Sequence changes in an antibody Fv modelled against a Lon proteolytic domain-containing protein

The target is a Lon proteolytic domain-containing protein from Gammaproteobacteria.

Target sequence (residues cited without a prefix): MKKPVQEQMVVLGNMTLGGVVNPVEDLAGTLQMAMDSGGTKVLLPMASASDIPTVPAELFSRFQISFYSDPVDAVYKALGVQ

Starting Fv (heavy chain H: and light chain L:, each numbered sequentially): VH: EVQLVESGGGLVQPGRSLRLSCTTSGFEFFEYTISWFRQAPGKGLEWVGFIRTIFYGSTAEYAAFVKGRFTISRDDSRSIAYLQMTSLKPEDTAVYYCSRSNLGSRYYDYWGQGTLVTVSS VL: DILMTQTPLSLSVTPGQPASISCKSSQSLLSKYGLTKLYWYLQKPGQSPQLLIYEASNRASGVPERFSGSGSGTDFTLKIRRVEAEDVGVYYCMQGRQDSLTFGQGTKVEIK

Here is the predicted structure of the unmutated complex.
């Protein structure tokens, strides 16, 4: 199934060879870059959840943040399908 | 579709307790702070309190007028937030609304229809 | 708590004419990250509040272009370029600079 990625969606994270999704390195810095680039929606790996309190809360003020657990989940959420 | 529905309002006598529910659907509840607001008849909007996501320890904050009488809680497994009100006073008479904001964004985009609480003898 | 003061408290407008509502805060709403934590809501008769403007000047999704917000620091303005019948209701400003959220008193907009 192919559908366009949601407008201004930024998907963060990378994956190991075993399919494990790593947390975002420097989450606050990466979000700042996304905001400066005009991003409004961000998909984060669940592995980054423990880093949320380390991010200045105001960096979240312009984003709609969603989480994904695995690459397939990320694809569905990026496409906006059920 | 994103929905928030408040329930549990009604007529209660001063000094009694009441629990309101904010039942949600159509979004990933655990990603959202839930705020309670109220509006006395013919009056303006007033913030009651909010409860943060699990990412911030599900901690709650309250307006000063609450003075320990209200407690906000959440059940992420059922996608419901609660407002437990005790020691109710006539000045607590209001329509109570719940609303969501993603994490701590202060962007309250969807609101419920409200539930009326009347505190009168 | 940050005190929010709206003026006027009531406004009668001829359809098609502009309307302007002022909101003043007792402290700056500018965060150290450069975001202005000021929000505008409309409550139409018999309805729940709806978000119009976030962070002083950004229209929320689905809000008509006739609505605009401006201001900085402690002084903020909501403008309606040409008021329509559907714009009647009570307008509130809210600050989100602190955890303790506070609203202005509201401005009732009516069609005369």
């Amino acid at each position: 199934m192919k559908k366009p990625v949601q407008e201004q969606m930024v998907v963060l994270g990378n994956m190991t060879l075993g399919g494990v999704v790593n947390p975002v390195e420097d989450l606050a810095g990466t979000l700042q870059m996304a905001m400066d680039s005009g991003g409004t929606k961000v998909l984060l790996p669940m592995a980054s959840a423990s880093d949320i309190p380390t991010v200045p809360a105001e960096l979240f003020s312009r984003f709609q943040i969603s989480f994904y657990s695995d690459p397939v989940d990320a694809v569905y959420k990026a496409l906006g399908v059920q | 579709e994103v929905q928030l529905v408040e329930s549990g309002g009604g007529l209660v006598q001063p000094g009694r307790s009441l629990r309101l529910s904010c039942t949600t659907s159509g979004f990933e509840f655990f990603e959202y702070t839930i705020s309670w607001f109220r509006q006395a008849p013919g009056k303006g909007l007033e913030w009651v309190g909010f409860i943060r996501t699990i990412f911030y320890g599900s901690t709650a904050e309250y307006a000063a007028f609450v003075k320990g009488r209200f407690t906000i809680s959440r059940d992420d497994s059922r996608s419901i937030a609660y407002l437990q009100m005790t020691s109710l006073k006539p000045e607590d008479t209001a329509v109570y609304y719940c609303s969501r904001s993603n994490l701590g964004s202060r962007y309250y985009d969807y609101w419920g229809q409200g539930t009326l609480v009347t505190v009168s003898s | 708590d940050i005190l929010m003061t709206q003026t006027p408290l009531s406004l009668s407008v001829t359809p098609g004419q502009p309307a302007s509502i002022s909101c003043k805060s007792s402290q700056s709403l500018l965060s150290k990250y450069g975001l202005t934590k000021l929000y505008w809501y409309l409550q139409k008769p018999g309805q729940s509040p709806q978000l119009l403007i976030y962070e002083a000047s950004n229209r929320a999704s689905g809000v008509p272009e006739r609505f605009s917000g401006s201001g900085s620091g402690t002084d903020f303005t909501l403008k309606i370029r040409r008021v329509e019948a559907e714009d009647v209701g009570v307008y509130y400003c809210m600050q989100g600079r602190q955890d303790s959220l506070t609203f202005g008193q509201g401005t009732k907009v009516e069609i005369k």

Every structure and outcome described here is computed, and none comes from a measurement.

Design 1, L:S31→R/L:E55→T, leaves predicted binding essentially unchanged. The arginine replaces the serine's hydrogen bond to E58 with a salt bridge, while L:R97 loses its own bridge to that residue. The short threonine gives up a hydrogen bond to S61 and a salt bridge with R62. Gains, including new contacts from L:Y33 to Q32 and M35, may offset these losses. The starting Fv remains the parent sequence.

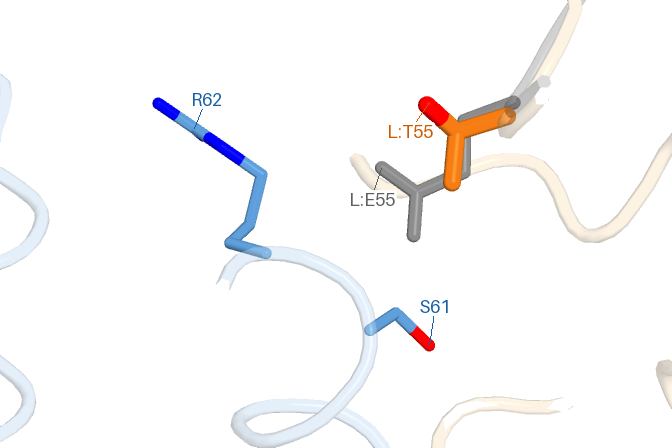
L:E55→T is shown beside S61 and R62, with the old side chain gray, the new one orange and target residues blue. These views use one predicted model apiece and draw its polar contacts as dashes; the text counts only contacts that most of the models share.

Design 2, H:F55→N/L:Y33→R, is predicted to be severely damaging and is discarded. In the parent sequence, H:F55 lies against A49, I52 and F67, and L:Y33 against P56 and E58. The variant cannot be placed reliably, so its contacts are unknown. Exchanging aromatic rings for polar groups probably sacrifices nonpolar packing, although neither change can be blamed alone.

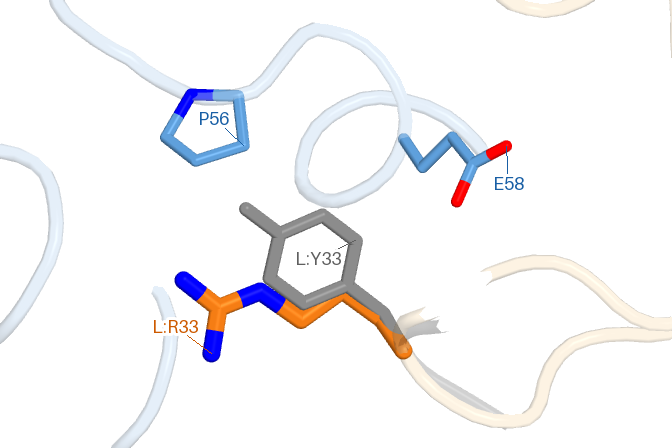
L:Y33→R is overlaid on the earlier design's pose, near P56 and E58.

With H:T53→V/L:S31→D, design 3 improves predicted binding and becomes the parent sequence. Neither threonine nor valine at H:53, in CDR-H2, makes steady contact with the target. L:D31 still touches E58 but lacks the serine's hydrogen bond, and the salt bridge from L:R97 to E58 disappears. These contacts do not explain the gain.

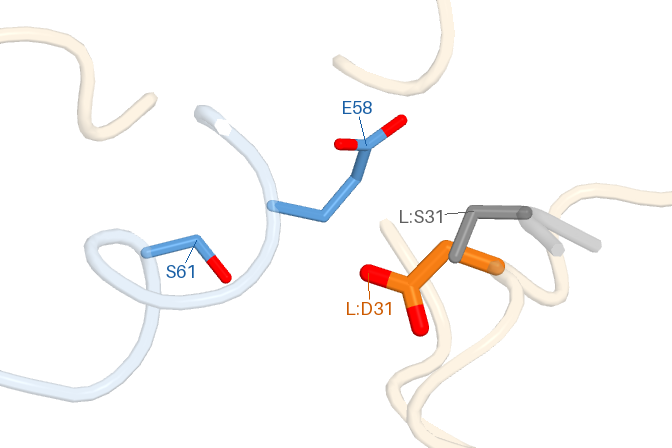
L:S31→D is shown with E58 and S61.

Design 4 combines H:F30→W/H:L103→Q/L:Y33→V, and predicted binding is greatly reduced. Beforehand, H:F30 meets M46 and F67, H:L103 meets F60 and I65, and L:Y33 covers P56, E58 and L59. No dependable complex emerges afterwards. A bulkier ring at H:30, a polar amide among hydrophobic residues at H:103 or a shorter reach at L:33 could each be responsible. None is kept.

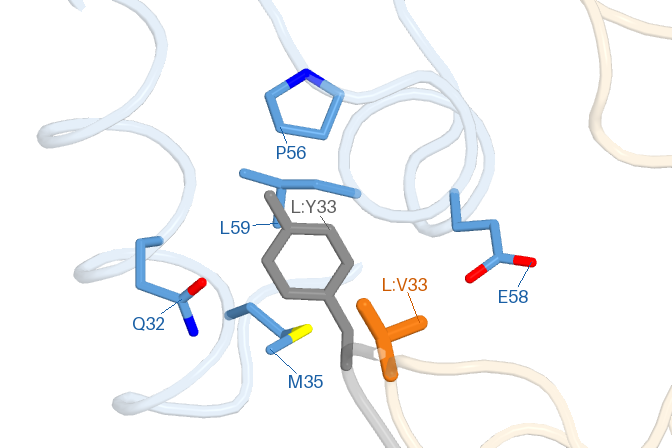
L:Y33→V is shown among Q32, M35, P56, E58 and L59.

Design 5, H:G57→K/H:S101→A, is predicted to be tolerated, with no clear benefit. These positions, in CDR-H2 and CDR-H3, have no persistent target contact before or after, which plausibly accounts for the neutral result. The parent sequence stays the same.

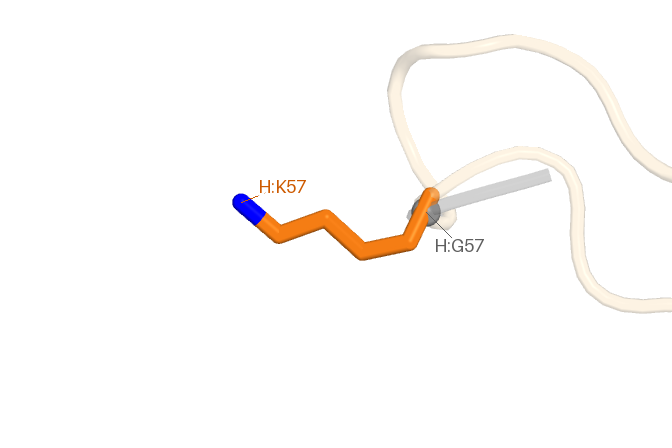
H:G57→K is shown with no target residue close enough to draw.

In design 6, H:E31→D/H:Y32→W/L:L35→T reduces predicted binding and is not adopted. The shorter aspartate still touches F67 but loses the hydrogen bond to its backbone and the contact with S66. Tryptophan does not reproduce the tyrosine's hydrogen bond to Q64. A new hydrogen bond from L:T35 to R62 and a salt bridge from H:E28 to K77 apparently fail to compensate for what CDR-H1 loses along the target strand.

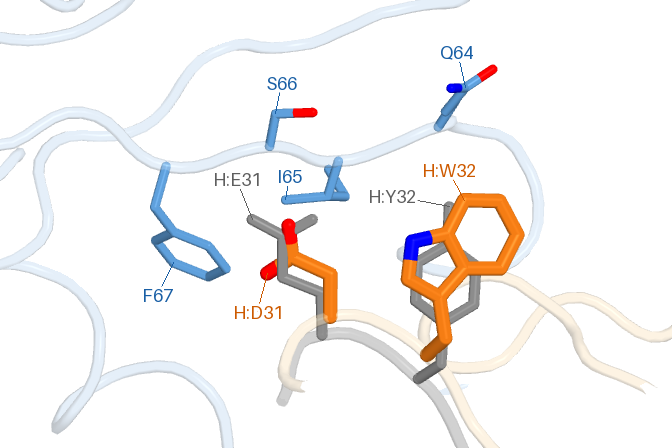
H:E31→D/H:Y32→W is shown along Q64, I65, S66 and F67.

For design 7, H:L103→F/L:L35→I, predicted binding is about unchanged. Phenylalanine keeps the leucine's contacts with F60 and I65 and also reaches I52 and F67, while L:I35 rests against R62 as leucine does. H:Y56 loses contact with P53. The wider hydrophobic coverage brings no net gain in this combination, and the parent sequence is retained.

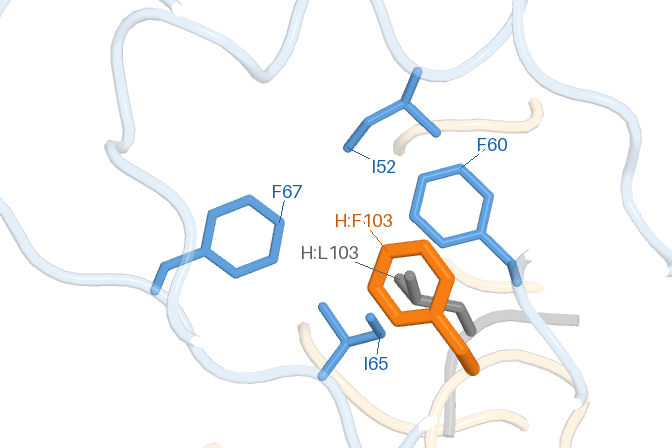
H:L103→F is shown with I52, F60, I65 and F67.

Design 8, H:T33→S/H:L103→F/H:G104→A, is predicted to be advantageous, and all three changes enter the parent sequence. H:F103 again spans I52, F60, I65 and F67, and H:A104 touches S61, where glycine has no steady contact. H:33 stays off the interface. Because the same phenylalanine gives no gain in design 7, the accompanying changes probably matter, perhaps through alanine adding contact and stiffening CDR-H3.

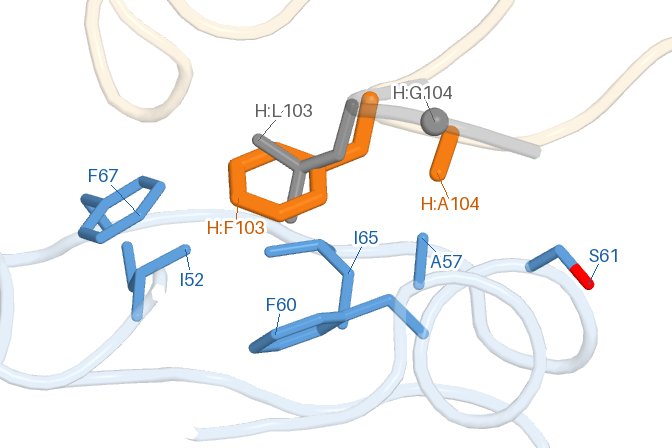
H:L103→F/H:G104→A is shown with I52, A57, F60, S61, I65 and F67.

Design 9 carries H:F30→L/H:F103→W/H:S105→E, which sharply reduces predicted binding and is set aside. Leucine at H:30 no longer reaches F67, and H:E105 only grazes S61 and F63. Tryptophan touches the same residues as H:F103, but H:E31 loses S66 and its hydrogen bond to the F67 backbone, and H:N102 loses Q64. The larger ring may push the heavy-chain loops away from the strand.

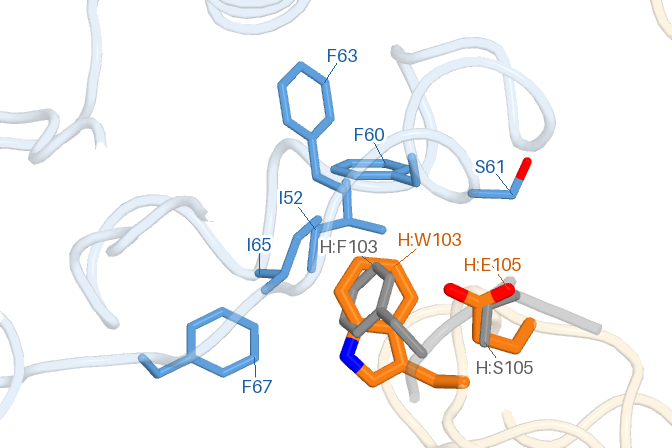
H:F103→W/H:S105→E is shown with I52, F60, S61, F63, I65 and F67.

Design 10, H:Y32→R/L:L35→M, is predicted to be damaging and is not carried forward. Arginine loses the tyrosine's light contact with Q64, whereas methionine preserves the contact with R62. H:N102 moves its hydrogen bond from the backbone of I65 to that of F63, suggesting a less favorable alignment along the strand.

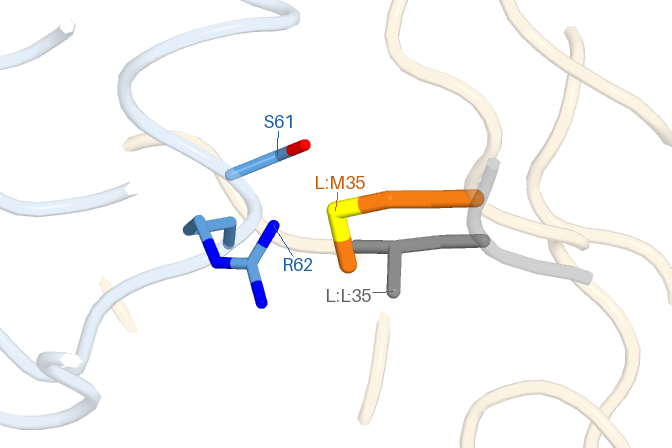
L:L35→M is shown beside S61 and R62.

With H:F103→W/L:K37→S in design 11, predicted binding is greatly reduced, and the parent sequence stands. Tryptophan retains the hydrophobic partners of H:F103, but H:N102 stops packing against Q64 and I65. The serine also lacks the lysine's hydrogen bond to S61. The resemblance to design 9 suggests that tryptophan is too bulky here, although neither design isolates it.

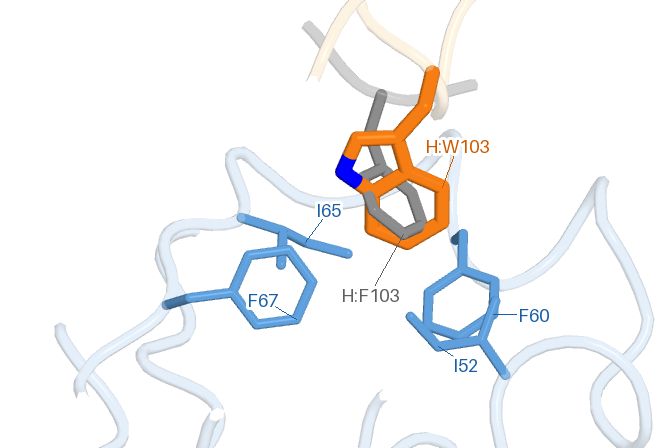
H:F103→W is shown among I52, F60, I65 and F67.

Design 12, H:E31→I/H:S105→L, is predicted to be tolerated but does not displace the parent sequence. Isoleucine stays against F67 while giving up S66 and the backbone hydrogen bond. At H:105, where serine only brushes S61, leucine reaches R62, F63 and Q64. This added surface, with a salt bridge from H:E28 to K77, may balance the losses.

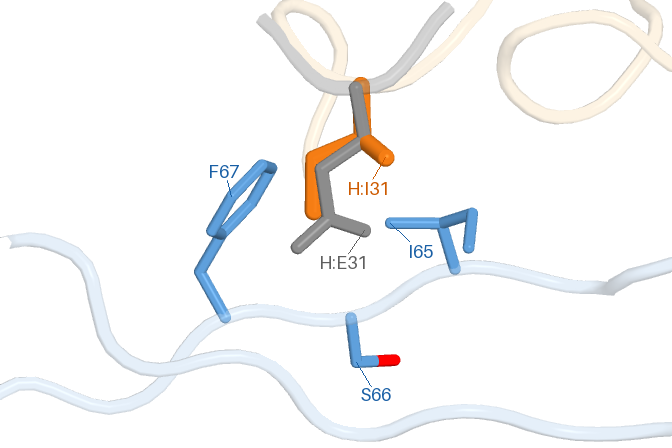
H:E31→I is shown next to I65, S66 and F67.

Design 13 introduces L:L35→G/L:S100→P, and predicted binding is improved, making it the parent sequence. Glycine retains little of the leucine's contact with R62, and L:100, in CDR-L3, has no steady target contact in either form. H:S105, however, gains a hydrogen bond to the S61 backbone. The benefit may therefore be indirect, arising from altered loop shape, and cannot be assigned to either change.

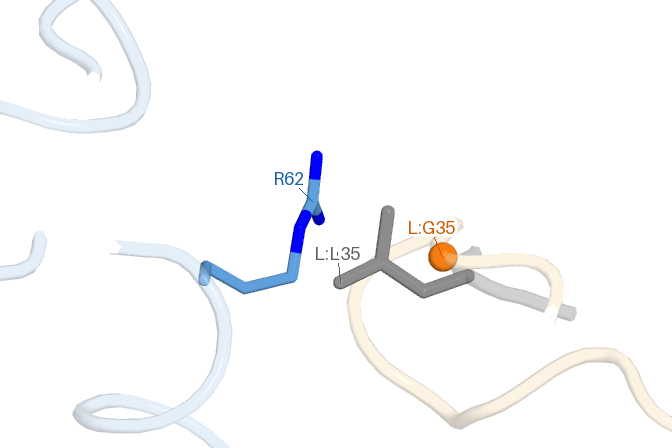
L:L35→G is shown with R62.

Design 14, H:Y56→W/H:A104→E, is predicted to be strongly damaging and is dropped. Tryptophan keeps I52 and adds F60, but glutamate only skims A57 and S61, whereas alanine in the parent sequence now sits against A57. H:F103 loses I52, H:Y32 loses its hydrogen bond to Q64, and H:S105 bonds to Q64 instead of the S61 backbone. Extra bulk or charge beside the hydrophobic patch may unseat CDR-H3.

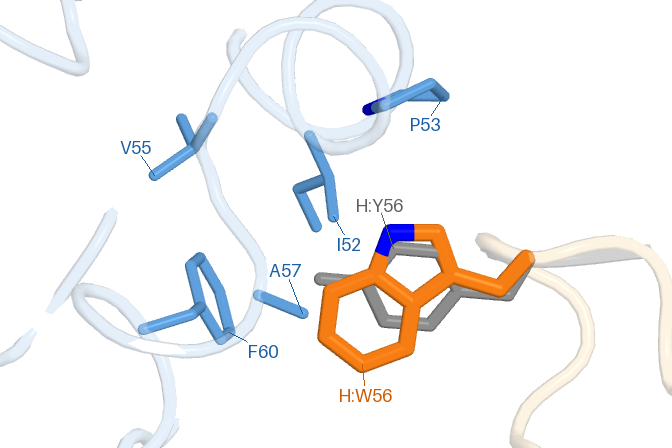
H:Y56→W is shown with I52, P53, V55, A57 and F60.

In design 15, H:F103→R/L:G34→S/L:G35→L greatly reduces predicted binding and is rejected. The variant has no trustworthy bound arrangement. In the parent sequence, both glycines make only marginal contact with R62, while H:F103 lies among I52, F60, I65 and F67. Placing a charge in that nonpolar patch is a likely cause, though the light-chain changes may contribute.

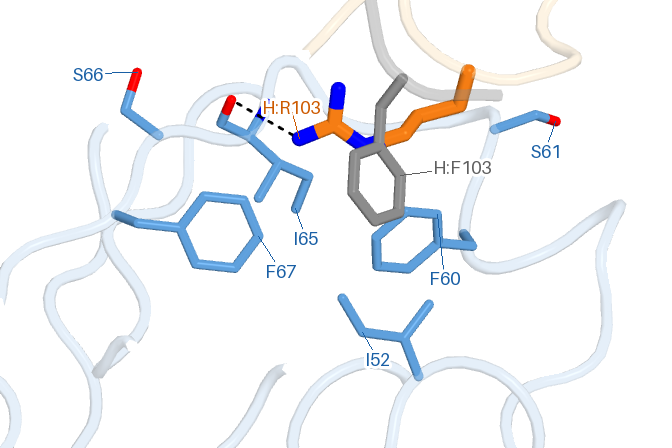
H:F103→R is shown with I52, F60, S61, I65, S66 and F67.

Design 13 is the best overall, carrying H:T33→S/H:T53→V/H:L103→F/H:G104→A/L:S31→D/L:L35→G/L:S100→P. Its predicted binding is greatly improved over the starting Fv, and its interface is modelled with moderate confidence.

Final sequence: VH: EVQLVESGGGLVQPGRSLRLSCTTSGFEFFEYSISWFRQAPGKGLEWVGFIRVIFYGSTAEYAAFVKGRFTISRDDSRSIAYLQMTSLKPEDTAVYYCSRSNFASRYYDYWGQGTLVTVSS VL: DILMTQTPLSLSVTPGQPASISCKSSQSLLDKYGGTKLYWYLQKPGQSPQLLIYEASNRASGVPERFSGSGSGTDFTLKIRRVEAEDVGVYYCMQGRQDPLTFGQGTKVEIK

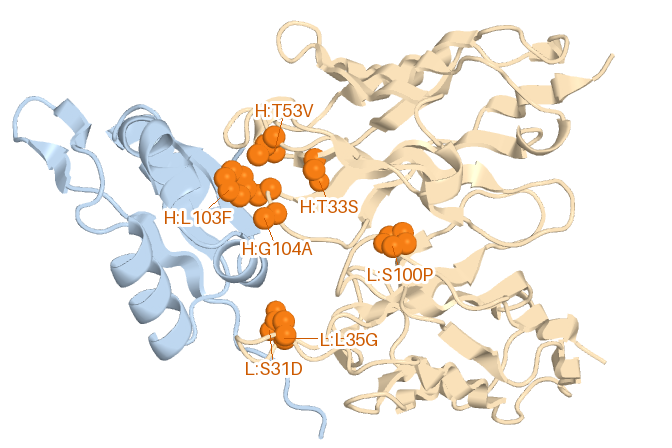
The whole final complex is shown with the target pale blue, the binder pale orange and side chains that differ from the start as orange spheres.

The predictions favor a binder that covers the hydrophobic patch of I52, F60, I65 and F67 with aromatic side chains of moderate size: phenylalanine at H:103, where leucine also serves, supported by H:F30, H:F55 and H:Y56. Along the strand from Q64 to F67, they favor hydrogen bonds from H:E31, H:Y32 and H:N102, although isoleucine at H:31 is tolerated alongside leucine at H:105. Against the helix from A57 to R62, the preferred arrangement has a small H:A104, a hydrogen-bonding H:S105 and an aromatic L:Y33, with L:G35 and L:P100 possibly helping through loop shape.

The predictions disfavor designs with polar or charged residues at H:55, H:103 or H:104, tryptophan in or around the hydrophobic patch, or replacements for H:F30, H:Y32 or L:Y33. Each of these preferences is inferred from changes made in combination.